# Sequence changes in a nanobody designed against bacterial arsenate reductase

Target, arsenate reductase: MKLYGIPNCNTVKKARTWLTKNHIDIPFHDFKKQGVSEELLKAWLKQVNWEKLVNRQGTTWRQLPDEAKAAVCDESSAIRLMLEKSSVIKRPVLEMDGKIILGFDEAIYQTLFRTK

Starting nanobody (VHH): EVQLLESGGGLVQPGGSLRLSCAASGFTSDSPESSWVRQAPGKGPEWVSGIIEPFDKIYYARSVEGRFTISRDNSKNTLYLQMNSLRAEDTAVYYCAKSDGIILGGDDDDFDHRGQGTLVTVSS

Backbone model:
Amino acid sequence: MKLYGIPNCNTVKKARTWLTKNHIDIPFHDFKKQGVSEELLKAWLKQVNWEKLVNRQGTTWRQLPDEAKAAVCDESSAIRLMLEKSSVIKRPVLEMDGKIILGFDEAIYQTLFRTK
Amino acid sequence: EVQLLESGGGLVQPGGSLRLSCAASGFTSDSPESSWVRQAPGKGPEWVSGIIEPFDKIYYARSVEGRFTISRDNSKNTLYLQMNSLRAEDTAVYYCAKSDGIILGGDDDDFDHRGQGTLVTVSS
Repeated sequence: MKLYGIPNCNTVKKARTWLTKNHIDIPFHDFKKQGVSEELLKAWLKQVNWEKLVNRQGTTWRQLPDEAKAAVCDESSAIRLMLEKSSVIKRPVLEMDGKIILGFDEAIYQTLFRTK
Repeated sequence: EVQLLESGGGLVQPGGSLRLSCAASGFTSDSPESSWVRQAPGKGPEWVSGIIEPFDKIYYARSVEGRFTISRDNSKNTLYLQMNSLRAEDTAVYYCAKSDGIILGGDDDDFDHRGQGTLVTVSS
């Protein structure tokens, strides 16, 4: 299991606080410090459409010029953007048993981590 | 051309029970998330319960845990919500929803697919 994101993001902070509070110690991958590989993005895009993985509601996307937004029109162009500007990637990403889960919800995390 | 049709709503007294059904068509069995969402008058949508298929996990909102039971019948492509011990605060339009990915707490609000809803009114 692994958690990916940007540590200063509010939703990532909520997820990490919940994990710590529940004594769940999993590795954290910081997009800014550790980077993002094309191979990782391709593996994730086998599970979700690129339109779900690119956070078009976030500040990084909204600050792009209209021309740059229009250039993101398929998986290949989305990967290029996410490699260049990792802040556009929806976060946190929880990787569990080879599947990815985007975002955070306390009740759903409670269920995912309860084996009892 | 995925279609979802909710049914089973109605007027019920507090403490009563209802069973909601959601008939799905046009699905393959590859939707990783199926859920019930409700919207009370003048409020935003609230996730009630769902199934995360790849992990075989069922979740409930705290407000309904122990009272509501989600289930499915894959042979009929139908999702159910059994609602017991109903309270006035359960009054809402209930929607079933399906997603093409496992996406939590999204500002996209989306459900890739959502039905038109069924009204549940809990009143003495």

All structures and binding outcomes here are computed predictions, not assay measurements. Numbering is sequential along each chain, and residues are the binder's unless assigned to the target.

The site centres on a target strand (Lys99 to Leu102) and a nearby target helix bearing Ile108, Tyr109, Thr111 and Leu112. In the starting design, Ile102 and Leu104 of the binding loop CDR3 form backbone hydrogen bonds with target Leu102. CDR2 and framework Trp47 cover adjoining, largely hydrophobic surface, while Asp112 forms a salt bridge with target Lys52.

Variant 1. With Phe55→Met and Ile58→Leu in CDR2, the variant ranks lower than the starting design. Phe55 lies against target Met96, Asp97, Lys99, Ile101 and Leu112, whereas Ile58 only grazes target Thr111. Flexible methionine may cover this patch less well than a ring, but the variant has no reliable placement to confirm it.

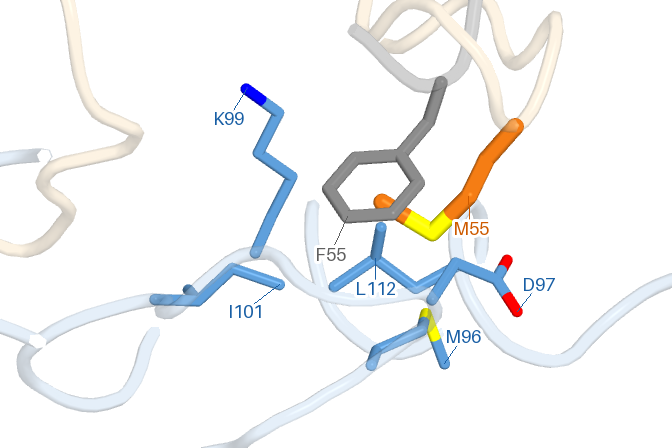
Phe55→Met, with the old side chain gray, the new one orange, and target Met96, Asp97, Lys99, Ile101 and Leu112 blue. Throughout, dashed lines are the polar contacts of just the one model drawn; only those that persist from model to model count as bonds in the text.

Variant 2. Gly101→Asp and Ile102→Thr in CDR3 reduce predicted binding. Gly101 brushes target Val48, and Ile102 rests on target Ile101. The new contacts are uncertain, but placing polar groups beside these hydrophobic residues is plausibly costly.

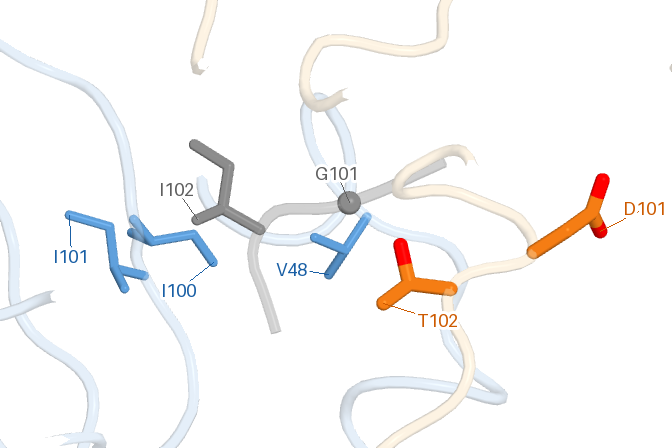
Gly101→Asp and Ile102→Thr, overlaid on the earlier pose, with target Val48, Ile100 and Ile101.

Variant 3. Asp100→Leu and Leu104→Pro in CDR3 weaken the modelled interaction. Asp100 scarcely reaches target Gln47, but Leu104 nestles among target Ile101, Gly103, Phe104, Asp105, Ile108 and Tyr109. Proline lacks an amide hydrogen and constrains the backbone, so it may disrupt both this packing and the pairing with target Leu102.

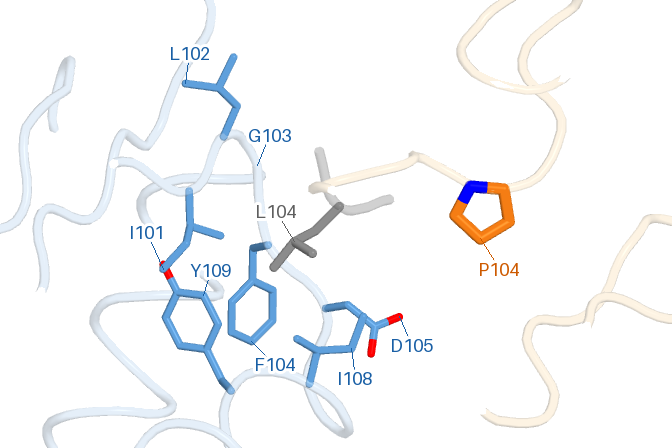
Leu104→Pro, overlaid on the earlier pose, with target Ile101 to Asp105, Ile108 and Tyr109.

Variant 4. Combining Pro32→Gly in CDR1 with Gly101→Ser and Ile103→Val in CDR3 ranks worse. Pro32 has no stable target contact, Gly101 skims target Val48, and Ile103 lies against target Lys52 and Leu102. The variant cannot be placed confidently, and the contacts do not explain the loss.

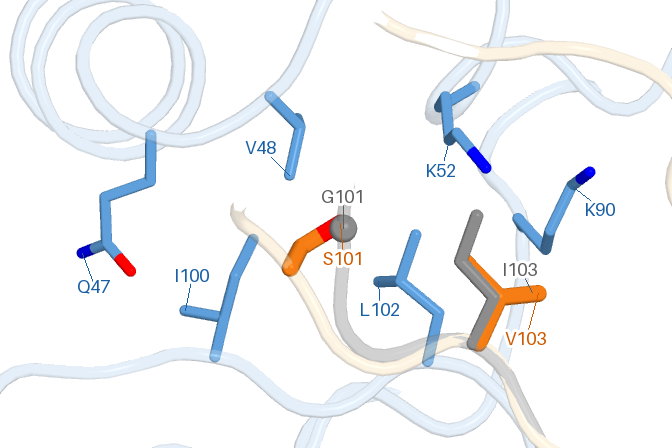
Ile103→Val and Gly101→Ser, with target residues including Val48, Lys52 and Leu102.

Variant 5. After Lys57→Ser in CDR2 and Ile102→Val in CDR3, predicted binding is reduced. Lys57 leans on target Thr111 and hydrogen-bonds to the backbone of target Arg114, a reach serine probably cannot match. Valine also offers less surface to target Ile101, so either shortening could contribute.

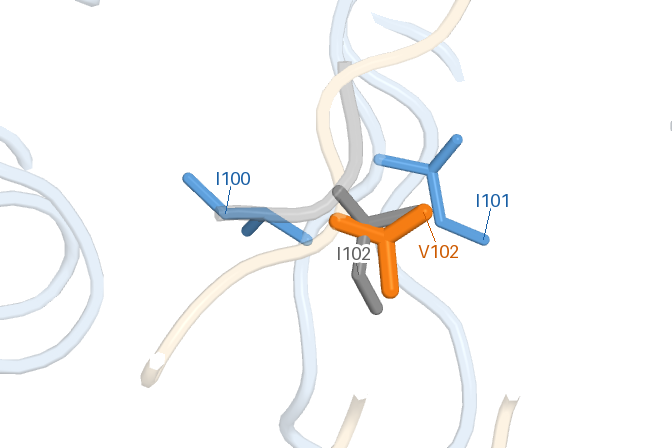
Ile102→Val with target Ile100 and Ile101.

Variant 6. The CDR1 pair Asp30→Asn and Pro32→Tyr ranks lower. Neither original residue consistently touches the target, and no dependable binding mode emerges. An effect on loop shape is possible, but the contacts offer no explanation.

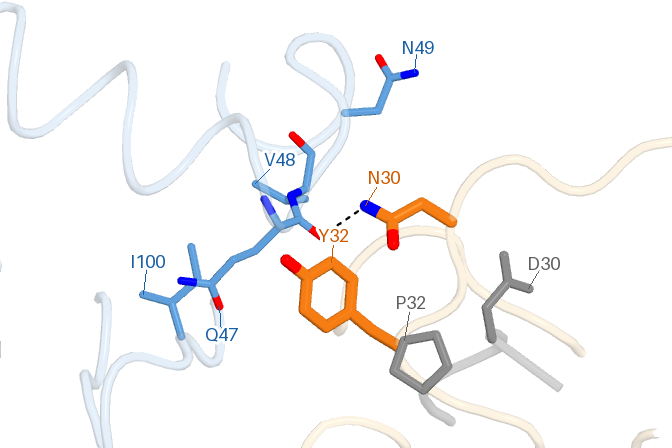
Pro32→Tyr and Asp30→Asn with target Gln47, Val48, Asn49 and Ile100.

Variant 7. With Ile103→Asp and Asp107→Leu in CDR3, the modelled interaction gets weaker. Asp107 has no lasting contact to lose, whereas Ile103 covers target Lys52 and Leu102. Aspartate could attract the lysine, but probably suits the leucine poorly.

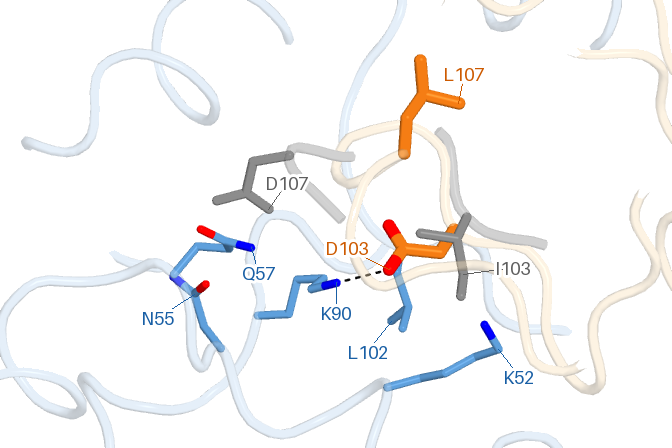
Ile103→Asp and Asp107→Leu, with target residues including Lys52, Gln57 and Leu102.

Variant 8. Lys57→Asn in CDR2 and Asp100→Gln in CDR3 reduce predicted binding. Asp100 has only marginal contact with target Gln47. Asparagine may be too short to keep lysine's contacts with target Thr111 and Arg114, although the variant's geometry is unresolved.

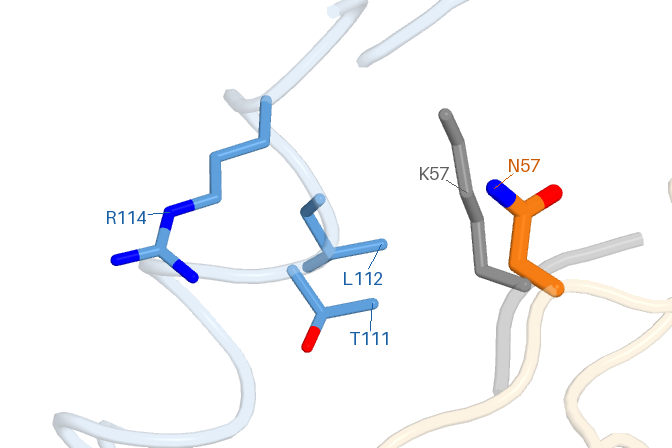
Lys57→Asn, overlaid on the earlier pose, with target Thr111, Leu112 and Arg114.

Variant 9. Pairing Lys57→Leu in CDR2 with Leu104→Trp in CDR3 ranks worse, leaving the starting design as the running best. A leucine side chain cannot hydrogen-bond to target Arg114, and tryptophan may be too bulky for the space Leu104 occupies between the target's strand and helix.

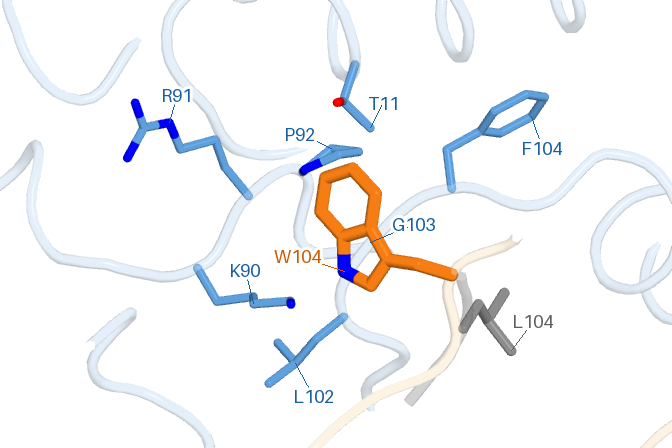
Leu104→Trp, with target residues including Lys90, Pro92, Leu102 and Phe104.

Variant 10. Gly106→Leu and Asp107→Thr in CDR3 improve predicted binding, and this variant becomes the running best. Neither position holds a stable target contact before or after, so direct contacts do not explain the gain. Replacing glycine might restrict the loop usefully, but the changes are not tested separately.

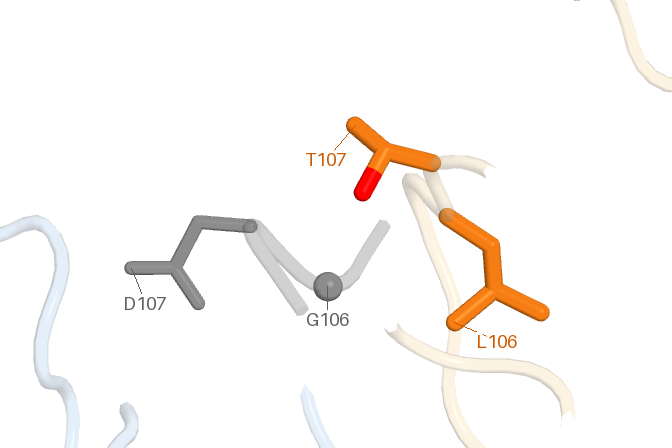
Asp107→Thr and Gly106→Leu, with the old binder overlaid on the new pose and no target residue close enough to draw.

Variant 11. With Tyr59→Gln in CDR2 and Asp100→Tyr and Leu104→Val in CDR3, the variant ranks far lower. In the running best, Tyr59 covers target Ile108 and Thr111, Leu104 also meets target Ile108, and Asp100 grazes target Gln47 and Val48. Losing the ring at 59 and shortening 104 probably strips packing from the helix.

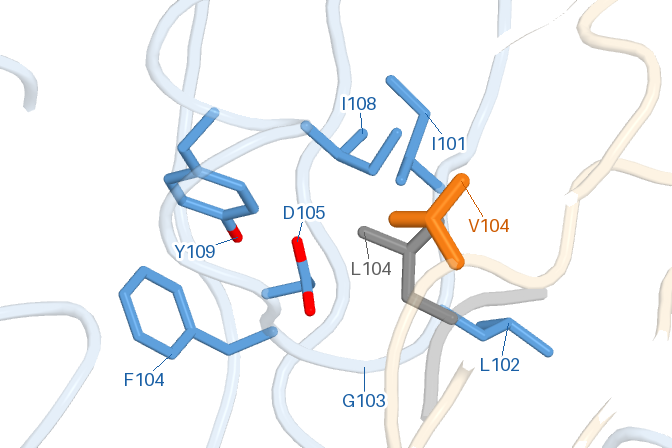
Leu104→Val with target Ile101 to Asp105, Ile108 and Tyr109.

Variant 12. Gly101→Asn and Phe111→Leu in CDR3 make the modelled interaction much weaker. Gly101 only brushes target Gln47 and Val48, and Phe111 hardly reaches target Lys52. Such light contacts do not account for the loss, which may reflect crowding or an altered loop shape.

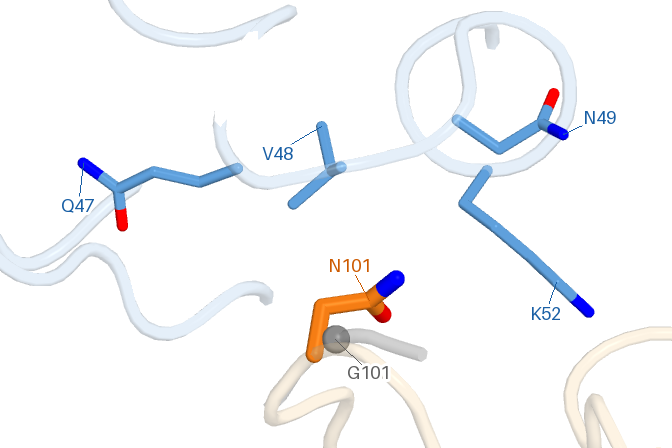
Gly101→Asn with target Gln47, Val48, Asn49 and Lys52.

Variant 13. Phe55→Met in CDR2 and Ile103→Ser in CDR3 greatly reduce predicted binding. The first again removes the ring beside target Met96, Ile101 and Leu112, while the second leaves a small polar group where isoleucine meets target Leu102. Both plausibly cost hydrophobic packing, though the new arrangement is uncertain.

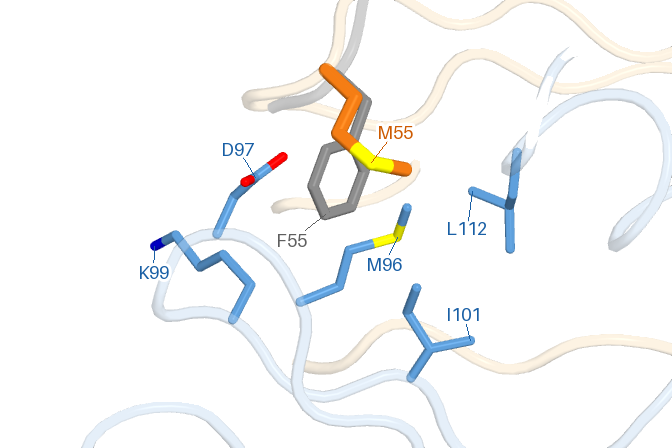
Phe55→Met with target Met96, Asp97, Lys99, Ile101 and Leu112.

Variant 14. The CDR3 combination Gly101→Ser, Ile103→Val and Thr107→Asp ranks higher and becomes the running best, retaining Leu106. Ser101 now sits against target Val48, Val103 keeps target Leu102 but loses its packing with target Lys52, and the restored Asp107 grazes target Gln57. Ser99 gains a hydrogen bond to target Lys52. The same changes at 101 and 103 appear in the lower-ranked variant 4, so their value seems to depend on the surrounding sequence.

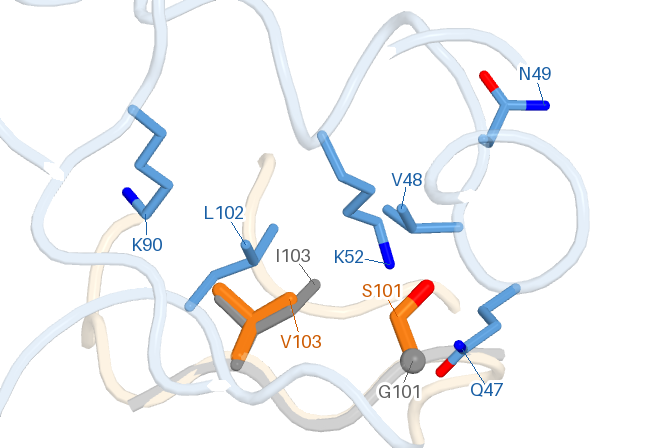
Ile103→Val and Gly101→Ser, with target residues including Val48, Lys52 and Leu102.

Variant 15. Changing CDR2 by Phe55→Leu, Ile58→Val and Tyr59→Leu gives a variant that ranks far worse. Ile58 is peripheral, but Phe55 spans the patch around target Met96 and Leu112, and Tyr59 covers target Ile108 and Thr111. The replacements are all hydrophobic, which suggests that size and shape matter too.

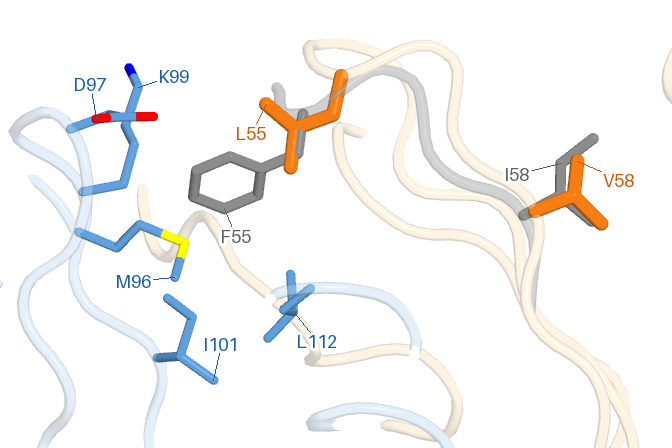
Phe55→Leu and Ile58→Val, overlaid on the earlier pose, with target residues including Met96, Ile101 and Leu112.

Variant 16. With Leu104→Gln and Phe111→Leu in CDR3, predicted binding is sharply reduced. Glutamine would bring a polar amide among target Ile101, Phe104 and Ile108, a likely penalty. Phe111 only skims target Lys52, but its replacement also features in variant 12 and may contribute.

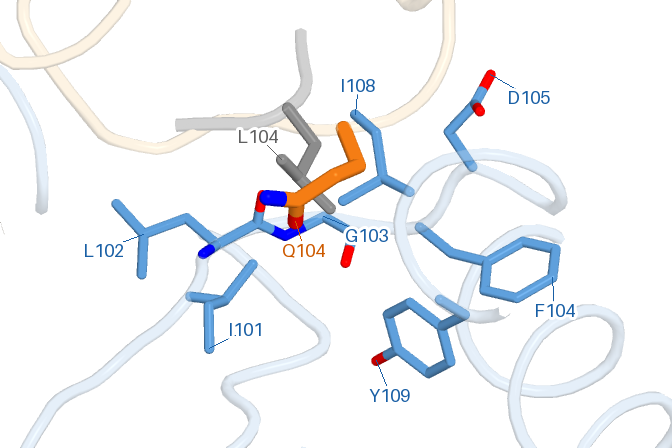
Leu104→Gln with target Ile101 to Asp105, Ile108 and Tyr109.

Variant 17. Pro54→Val in CDR2 and Ser99→Tyr in CDR3 leave the modelled interaction far weaker. Pro54 rests against target Lys99, and Ser99 hydrogen-bonds to target Lys52. Valine may loosen the turn presenting Phe55, and tyrosine may not fit in serine's place.

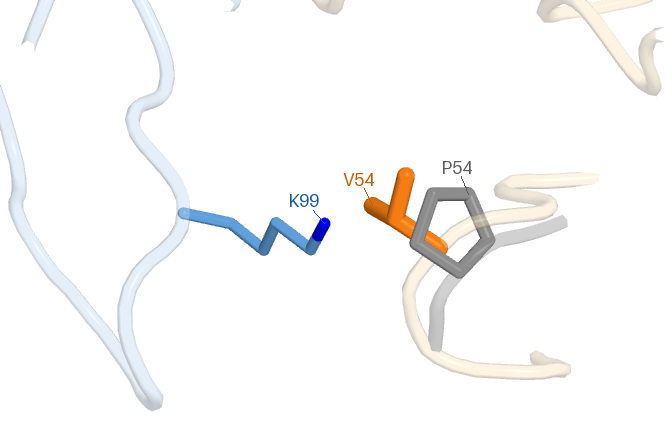
Pro54→Val with target Lys99.

Variant 18. The variant carrying Pro54→Thr in CDR2 and Val103→Ala in CDR3 ranks much lower. It again gives up the rigid proline beside target Lys99, and alanine is probably too short to cover target Leu102. The two effects cannot be separated.

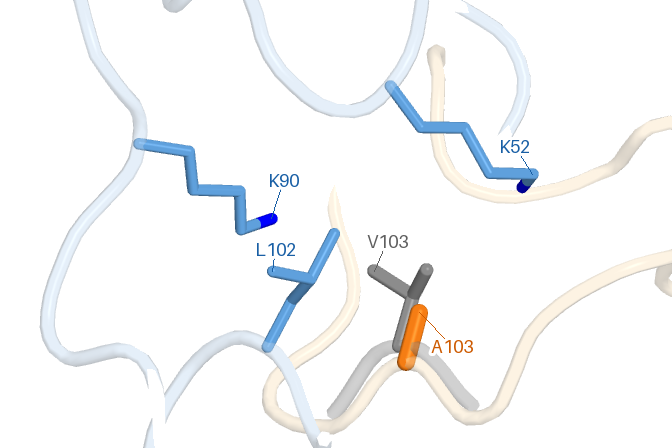
Val103→Ala with target Lys52, Lys90 and Leu102.

Variant 19. Pro32→Gly and Glu33→Leu in CDR1 greatly improve predicted binding, and both are kept. Neither position has a persistent target contact before or after. Elsewhere, Ile52 gains packing against target Thr111 and Lys57 gains a hydrogen bond to the backbone of target Leu112, while Ser99 loses its bond to target Lys52 and Leu104 its packing with target Asp105. This suggests an indirect adjustment that seats CDR2 better. Gly32 also occurs in variant 4, so it does not ensure a gain.

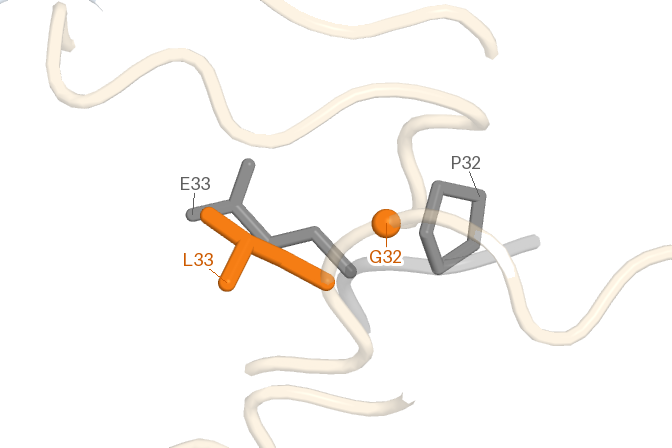
Pro32→Gly and Glu33→Leu, with no target residue close enough to draw.

Variant 19 is the overall best and ranks far higher than the starting design, from which it differs by Pro32→Gly, Glu33→Leu, Gly101→Ser, Ile103→Val and Gly106→Leu. Its interface is predicted with confidence.

Final nanobody: EVQLLESGGGLVQPGGSLRLSCAASGFTSDSGLSSWVRQAPGKGPEWVSGIIEPFDKIYYARSVEGRFTISRDNSKNTLYLQMNSLRAEDTAVYYCAKSDSIVLGLDDDDFDHRGQGTLVTVSS

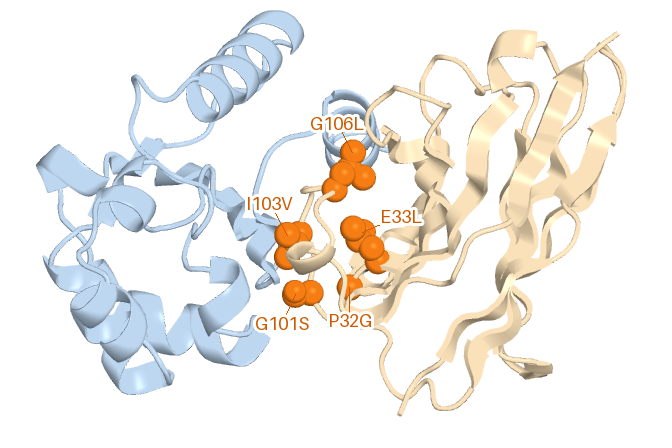
The whole final complex, with the target pale blue, the binder pale orange and side chains that differ from the start as orange spheres.

The predictions favor a CDR3 that pairs its backbone with target Leu102 and presents aliphatic side chains: isoleucine at 102, valine or isoleucine at 103, and leucine at 104. Small Ser101 fits against target Val48, while Asp110 and Asp112 form salt bridges with target Lys90 and Lys52, respectively. In CDR2, they favor rigid Pro54, aromatic Phe55 and Tyr59, and a long hydrogen-bond donor at 57, with Ile52 and framework Trp47 adding cover over the target helix. Loop residues outside the contact surface also appear to matter, with Gly32, Leu33 and Leu106 in the best combination.

Because every variant combines changes, these preferences remain inferences. The predictions argue against polar residues at 102 to 104, alanine at 103, proline or a markedly different size at 104, and replacing Pro54, Lys57 or the rings at 55, 59 and 111.